The surface this nanobody covers on ribonuclease VapC, from Alphaproteobacteria, is made of helices and adjoining loops, where arginines mix with hydrophobic and acidic side chains. Every structure and binding effect here is a prediction from scoring modelled interfaces, and none is measured.

Target sequence: MFSLDATTVVDFLRRPSPELVQRMAAAQRAGDLVICAVVLFELSYGAARKAHPTHLDRLNDFLDGGVTVLELDTADAWAAGQIRAELERNGQGIGPFDTLIAGQAKRRGLTLVTSNIREFARVPGLALEDWRA

Starting nanobody: QVQLQESGGGSVQAGGSLRLSCVASGSISYIFKEDWYRQAPGKQRELVAGIFSDGDANYGDFVKGRFTISRDNAKNTVYLQMDSLKPEDTAVYYCAALVRLGNGKFEWYWGHGTQVTVSS

The two are predicted to dock like this:
Amino acid sequence: MFSLDATTVVDFLRRPSPELVQRMAAAQRAGDLVICAVVLFELSYGAARKAHPTHLDRLNDFLDGGVTVLELDTADAWAAGQIRAELERNGQGIGPFDTLIAGQAKRRGLTLVTSNIREFARVPGLALEDWRA
Amino acid sequence: QVQLQESGGGSVQAGGSLRLSCVASGSISYIFKEDWYRQAPGKQRELVAGIFSDGDANYGDFVKGRFTISRDNAKNTVYLQMDSLKPEDTAVYYCAALVRLGNGKFEWYWGHGTQVTVSS
């Protein structure tokens, strides 16, 4: 099961390459395409702060495209807090929203799809993919 | 099922102009983006221009203001106006459409291509 971070969704909204769409379609056929609710927050904020309302329309079109939004539950929050503390202890901290996204993906055994591989690779045991062509 | 038909290709001398058309037909739920790609012999297919459903357009770097993409929503037709043509623009030009299907999934559909030949 694949969890998309905001960078991957933005890539679709701006440059929906045939390769990206093919990978998304394969995951959707299996029922394996999700986003964390924190990713929805980031996408909603990013779209709302733009002067151009057409970005909201594209985001809504994407969300209607068979993507499941996963709520952040208690166990996800515990896992994310532990990850944040460990990363900061080692001087390898990532953003607080990124720790929530990573915590959910790791705890639930999801593969996180992101173009921010370098940042998320700091999280031990997190499965990562980059769907950029 | 979506079908794309290109037209307007042909031969022209360098410095000339051509207008390509692409008509979309079939079971069209929603067209998210329409693109023109080109492929010359021995080269990889490359993006020429694209237009989103909201009218926002993008162009390949090599275009340098010479080409213009536009859409007529009433006719489900996309145009590529190609001006100041160069021999390097010789290629097969493909129309492509990213469609959101009735089940909510996105899929690219491709035309058969139209030949553009620019002689020096």

Numbering is sequential along each chain, with no antibody scheme, and all swaps are in the binder.

## Variant 1

The first swaps are p.Ile31Leu/p.Phe32Tyr in CDR1 and p.Phe106Tyr in CDR3. None of the original residues touches the target consistently. The variant ranks better and becomes the best design so far.

The pose shifts. Tyr32 hydrogen-bonds to the backbone of target Leu13 and lies against target Arg58, Tyr106 meets target Phe12, and Leu31 stays unengaged. Binder Tyr37 and Arg100 also reach target Pro18 and Asp61, respectively. Tyrosine's hydroxyl may help anchor the ring, though no swap can be credited alone.

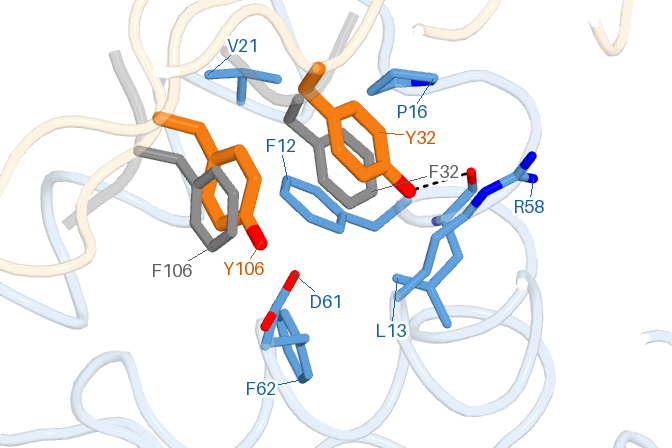
The p.Phe32Tyr/p.Phe106Tyr swaps near target Phe12, Leu13 and Arg58, with old side chains gray, new ones orange and target residues blue. Here and below, any dashes link polar atoms that lie close in one sampled model; only those that persist from model to model count as bonds in the text.

## Variant 2

In p.Asn58Val/p.Lys105Arg, the outgoing CDR2 asparagine hydrogen-bonds to the backbone of target Arg14, and the CDR3 lysine rests against target Arg29 despite their like charges. The pair is predicted to strengthen binding, and both are kept.

Val58 has no steady contact, but Arg105 spreads across target Ala25, Gln28 and Arg29, while binder Tyr32 settles against target Leu13. The broader contact plausibly outweighs the lost bond and lingering repulsion.

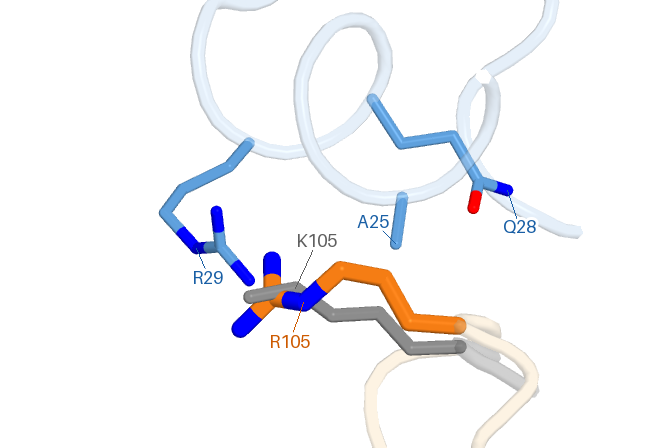
The p.Lys105Arg swap beside target Ala25, Gln28 and Arg29.

## Variant 3

Next comes p.Phe52Leu/p.Arg105Val. Phe52, in CDR2, lies against target Arg14 and Arg58, and Arg105 covers the Ala25, Gln28 and Arg29 patch. This variant is far inferior by the score and is dropped.

Val105 keeps that patch, but Leu52 retains only target Arg58, and binder Gly104 loses a backbone hydrogen bond to target Gln28. New salt bridges, binder Asp56 to target Arg14 and binder Glu107 to target Arg29, do not compensate. An aromatic face may suit the arginines better than leucine does.

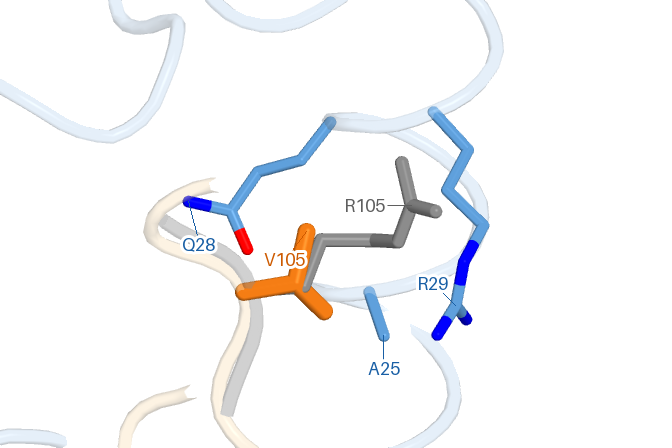
The p.Arg105Val swap with target Ala25, Gln28 and Arg29.

## Variant 4

The swaps p.Tyr32Ser/p.Leu98Ile/p.Tyr106Trp replace residues touching target Leu13 and Arg58 (Tyr32), Pro16 and Val21 (Leu98), and Phe12 (Tyr106). The result ranks far worse and is discarded.

The binder cannot be placed reliably, so there are no new contacts to read. Removing one ring, enlarging another and moving a branch point could each spoil the fit.

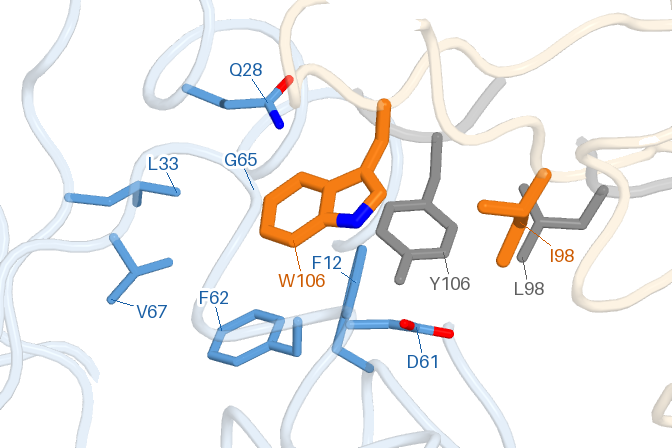
The p.Leu98Ile/p.Tyr106Trp swaps, with target residues including Phe12, Asp61 and Phe62.

## Variant 5

Both swaps in p.Ser29Leu/p.Lys33Arg fall in CDR1, where Ser29 has no steady partner and Lys33 leans on target Pro16. The variant outperforms the best design so far in silico and replaces it.

Arg33 keeps the proline contact and adds a hydrogen bond to the backbone of target Arg14, while Leu29 makes no lasting contact. Arginine's longer reach and additional donors are the likelier explanation, although the swaps are not tested separately.

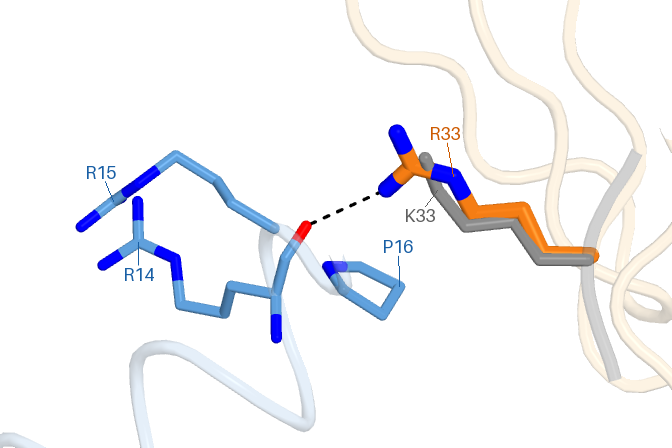
The p.Lys33Arg swap beside target Arg14, Arg15 and Pro16.

## Variant 6

With p.Tyr30Ser/p.Asn103Gly/p.Gly104Asn, both CDR1 and CDR3 change. Tyr30 hydrogen-bonds to target Asp61, Asn103's backbone bonds to target Gln28, and Gly104 grazes target Gln28 and Gly65. The combination is computed to be unfavorable and is not kept.

The binder docks differently: Ser30 has no steady partner, Gly103 brushes target Arg23, and Asn104 bonds to the backbone of target Asp130. Serine is probably too short to replace tyrosine, but the new pose blurs the comparison.

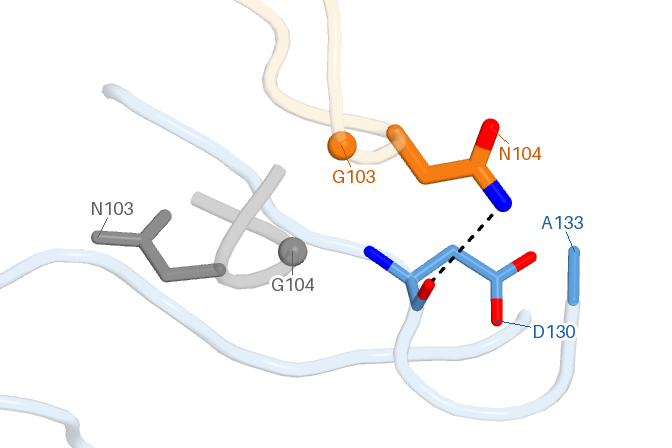
The p.Asn103Gly/p.Gly104Asn swaps near target Asp130 and Ala133, with the old binder laid onto the new pose.

## Variant 7

Here p.Phe52Leu/p.Gly104Asn replaces the ring against target Arg14 and Arg58 and the glycine skimming target Gln28 and Gly65. Binding is predicted to weaken greatly, so neither swap stays.

In a different pose, Asn104 again bonds to target Asp130, while Leu52 only grazes target Arg118. Losing the ring is a suspect shared with variant 3.

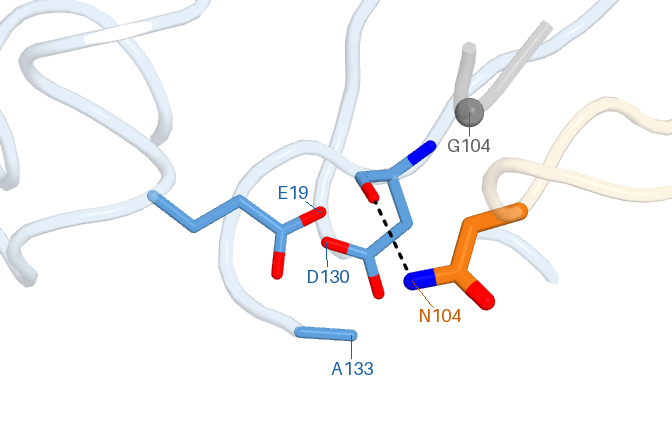
The p.Gly104Asn swap with target Glu19, Asp130 and Ala133, the old binder superposed on the new pose.

## Variant 8

The pair p.Phe52Leu/p.Arg100Val removes that same ring and a CDR3 arginine that lies against target Asp61 and bonds to its backbone. It ranks far worse and is set aside.

The binder relocates, leaving Leu52 just brushing target Arg118 and Val100 without a steady contact. Two anchors of the earlier pose probably go at once.

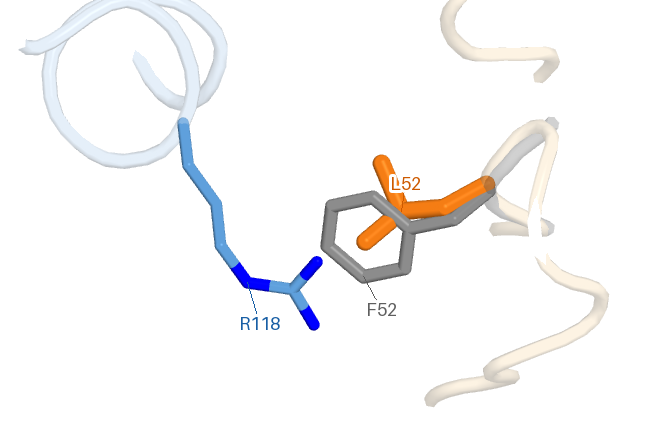
The p.Phe52Leu swap near target Arg118, with the old binder laid onto the new pose.

## Variant 9

All of p.Asn103Gly/p.Gly104Asn/p.Glu107Leu lies in CDR3. Asn103 and Gly104 sit by target Gln28, and Glu107 lightly touches target Val21. The score is about level, and the best design so far stands.

In another pose, Gly103's backbone bonds to target Arg23, Asn104 bonds to target Asp130, and Leu107 meets target Ala127. These contacts seem to offset those given up. Variant 6 shares two of the swaps and fares worse, hinting that Tyr30 matters.

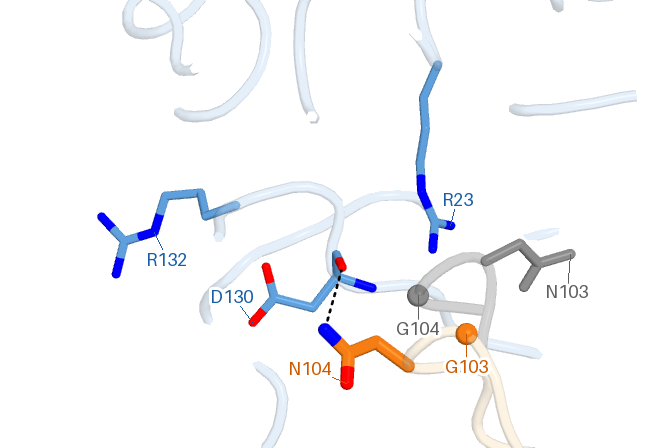
The p.Asn103Gly/p.Gly104Asn swaps with target Arg23, Asp130 and Arg132, the old binder superposed on the new pose.

## Variant 10

In CDR2, p.Phe52Trp/p.Asp54Ser alters the ring against target Arg14 and Arg58 and an aspartate that hydrogen-bonds to target Thr54 and forms a salt bridge with target Arg58. The variant underperforms heavily in silico and is dropped.

No dependable pose emerges. Serine cannot supply the negative charge and tryptophan may be too bulky, but their effects cannot be separated.

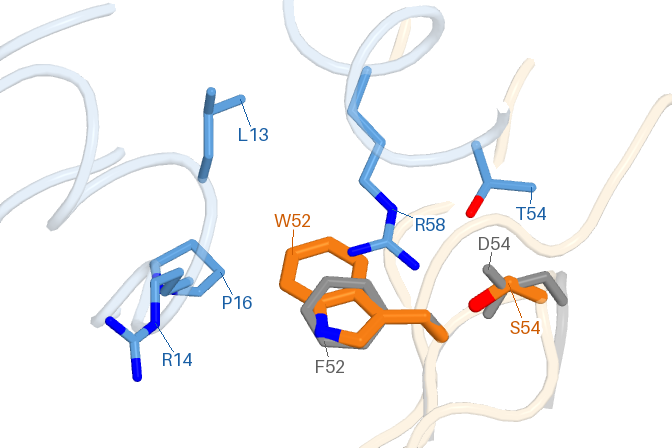
The p.Phe52Trp/p.Asp54Ser variant laid onto the earlier pose, near target Arg14, Thr54 and Arg58.

## Variant 11

The set p.Ile28Phe/p.Asn103Gly/p.Gly104Asn changes an unengaged CDR1 isoleucine and the CDR3 pair beside target Gln28. Predicted binding is essentially unchanged, and the swaps are not adopted.

Phe28 finds no steady partner, while Gly103 and Asn104 bond to target Arg23 and Asp130 in a different pose. As in variant 9, one set of contacts appears to be traded for another.

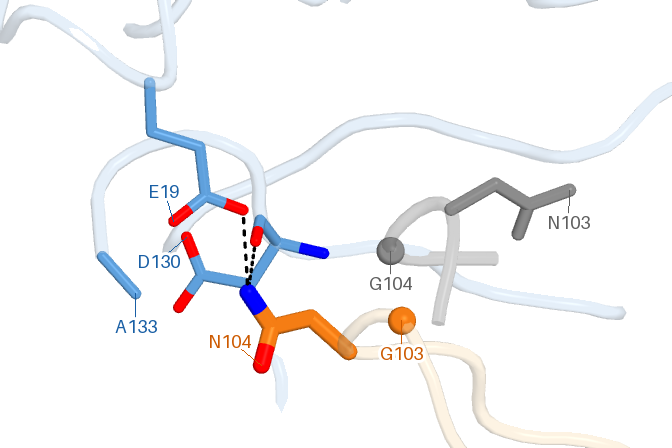
The p.Asn103Gly/p.Gly104Asn swaps with target Glu19, Asp130 and Ala133, the old binder laid onto the new pose.

## Variant 12

In p.Gly104Asn/p.Glu107Leu, both original residues have only glancing contacts, Gly104 with target Gln28 and Gly65, and Glu107 with target Val21. The variant ranks about the same and is not carried forward.

The pose changes again, with Asn104 bonded to target Asp130 and Leu107 against target Ala127. Compared with variant 9, this suggests that glycine at binder position 103 adds little and is unnecessary for the move.

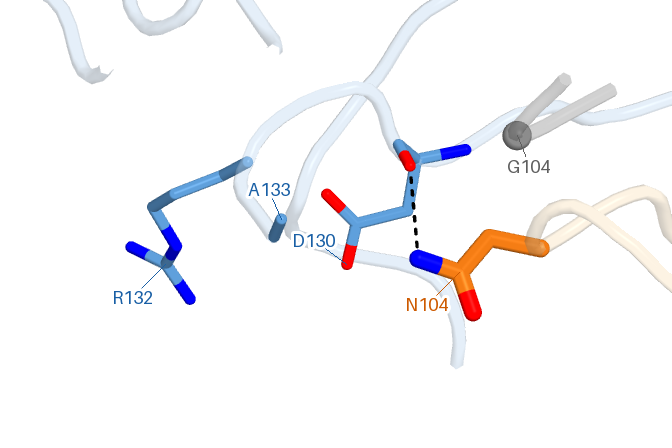
The p.Gly104Asn swap near target Asp130, Arg132 and Ala133, the old binder superposed on the new pose.

## Variant 13

The CDR1 swaps p.Tyr30Gly/p.Arg33Lys replace the tyrosine bonded to target Asp61 and the arginine that touches target Pro16 and bonds to target Arg14's backbone. They are computed to be strongly unfavorable and are discarded.

The pose shifts: Gly30 has no steady contact, Lys33 merely grazes target Ala121, and binder Arg105 leaves target Ala25. Losing both hydrogen bonds plausibly unseats the loop.

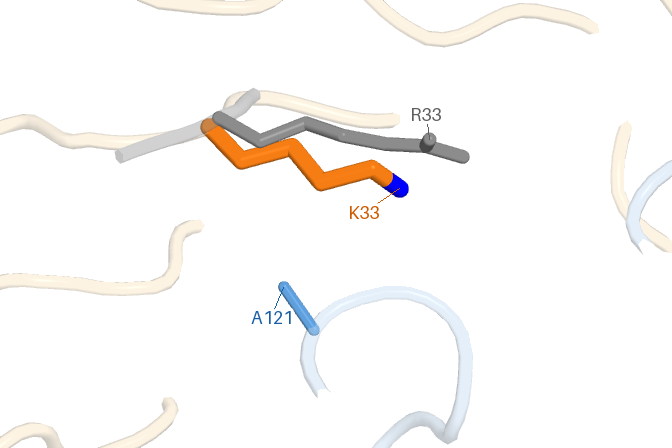
The p.Arg33Lys swap near target Ala121, with the old binder laid onto the new pose.

## Variant 14

With p.Arg33Trp/p.Trp108Ile, two neighbors of target Pro16 change. Arg33 also bonds to target Arg14, while Trp108 in CDR3 bonds to the proline's backbone and covers target Pro18 and Val21. The result is far inferior by the score and is not kept.

Its placement is too uncertain to give contacts. Isoleucine lacks tryptophan's broad face and donor, and a rigid ring at position 33 may not reach the backbone as arginine does.

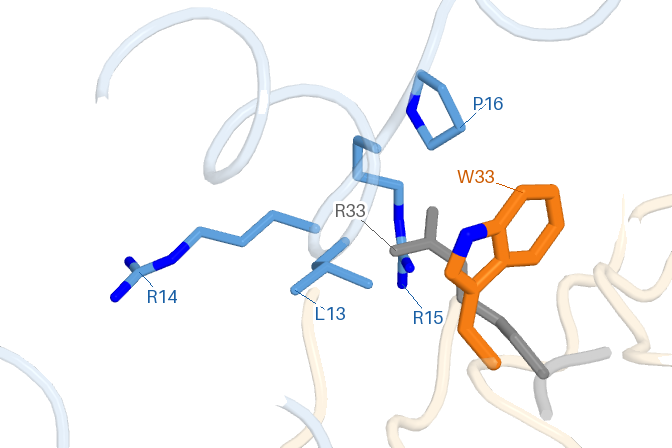
The p.Arg33Trp swap beside target Leu13, Arg14, Arg15 and Pro16.

## Variant 15

The swaps p.Tyr32Phe/p.Arg33Gln affect adjacent CDR1 residues that bond to the backbone of target Leu13 and Arg14, respectively. The variant ranks far worse, leaving the best design so far in place.

Again the model finds no trustworthy pose. Phenylalanine lacks the hydroxyl, and glutamine is shorter than arginine, so both bonds may be lost.

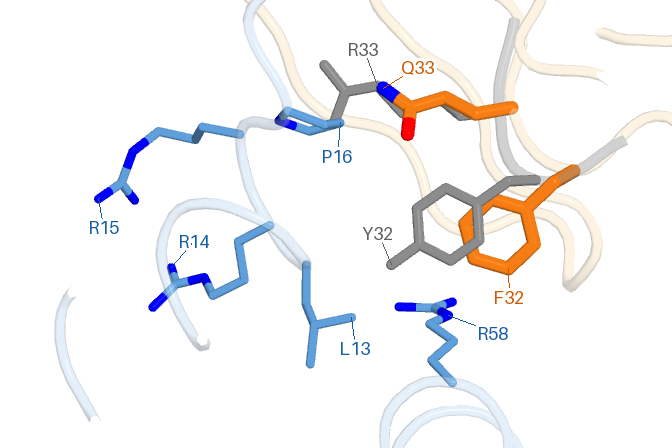
The p.Tyr32Phe/p.Arg33Gln variant laid onto the earlier pose, near target Leu13, Arg14, Pro16 and Arg58.

## Variant 16

In p.Arg100Val/p.Gly104Asn, CDR3 gives up the arginine bonded to target Asp61 and the glycine skimming target Gln28 and Gly65. The pair is predicted to weaken binding and is dropped.

Asn104 bonds to target Asp130 in a different pose, and Val100 has no steady partner. Since Asn104 appears in variants that score level, losing Arg100 is the likelier cost.

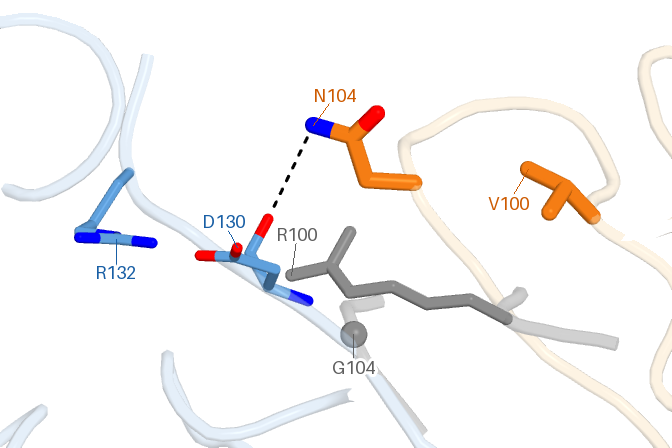
The p.Arg100Val/p.Gly104Asn swaps with target Asp130 and Arg132, the old binder superposed on the new pose.

## The overall best design

Variant 5, carrying p.Ser29Leu/p.Ile31Leu/p.Phe32Tyr/p.Lys33Arg/p.Asn58Val/p.Lys105Arg/p.Phe106Tyr, is the overall best. It ranks far better than the start, and its predicted interface is moderately confident.

Final sequence: QVQLQESGGGSVQAGGSLRLSCVASGSILYLYREDWYRQAPGKQRELVAGIFSDGDAVYGDFVKGRFTISRDNAKNTVYLQMDSLKPEDTAVYYCAALVRLGNGRYEWYWGHGTQVTVSS

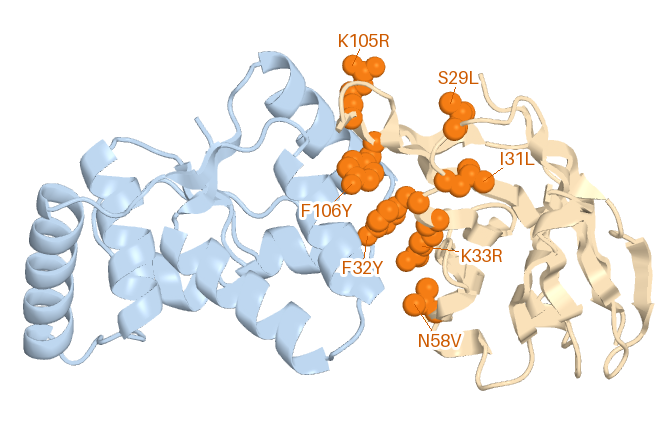
The final complex, target pale blue and binder pale orange, with side chains that differ from the start as orange spheres.

## What this target wants

The predictions favor long hydrogen-bond donors in CDR1: Tyr30 for target Asp61, and Tyr32 and Arg33 for the backbone of target Leu13 and Arg14. In CDR2, they favor Phe52's ring against target Arg14 and Arg58, with acidic Asp54 pairing with the latter.

Hydrophobic Leu98, Trp108 and framework Trp110 cover the patch of target Pro16, Pro18 and Val21, and aromatic Tyr106 meets target Phe12 and Phe62. Long-reaching Arg100 holds target Asp61, and Arg105 spans target Ala25, Gln28 and Arg29.

Because swaps come in groups, individual roles remain inferences. Still, the predictions argue against shortening the donors, shrinking or enlarging the aromatic anchors, or removing Asp54's charge. They also favor leaving glycine at binder position 104, since asparagine there always accompanies a different pose and never a computed gain.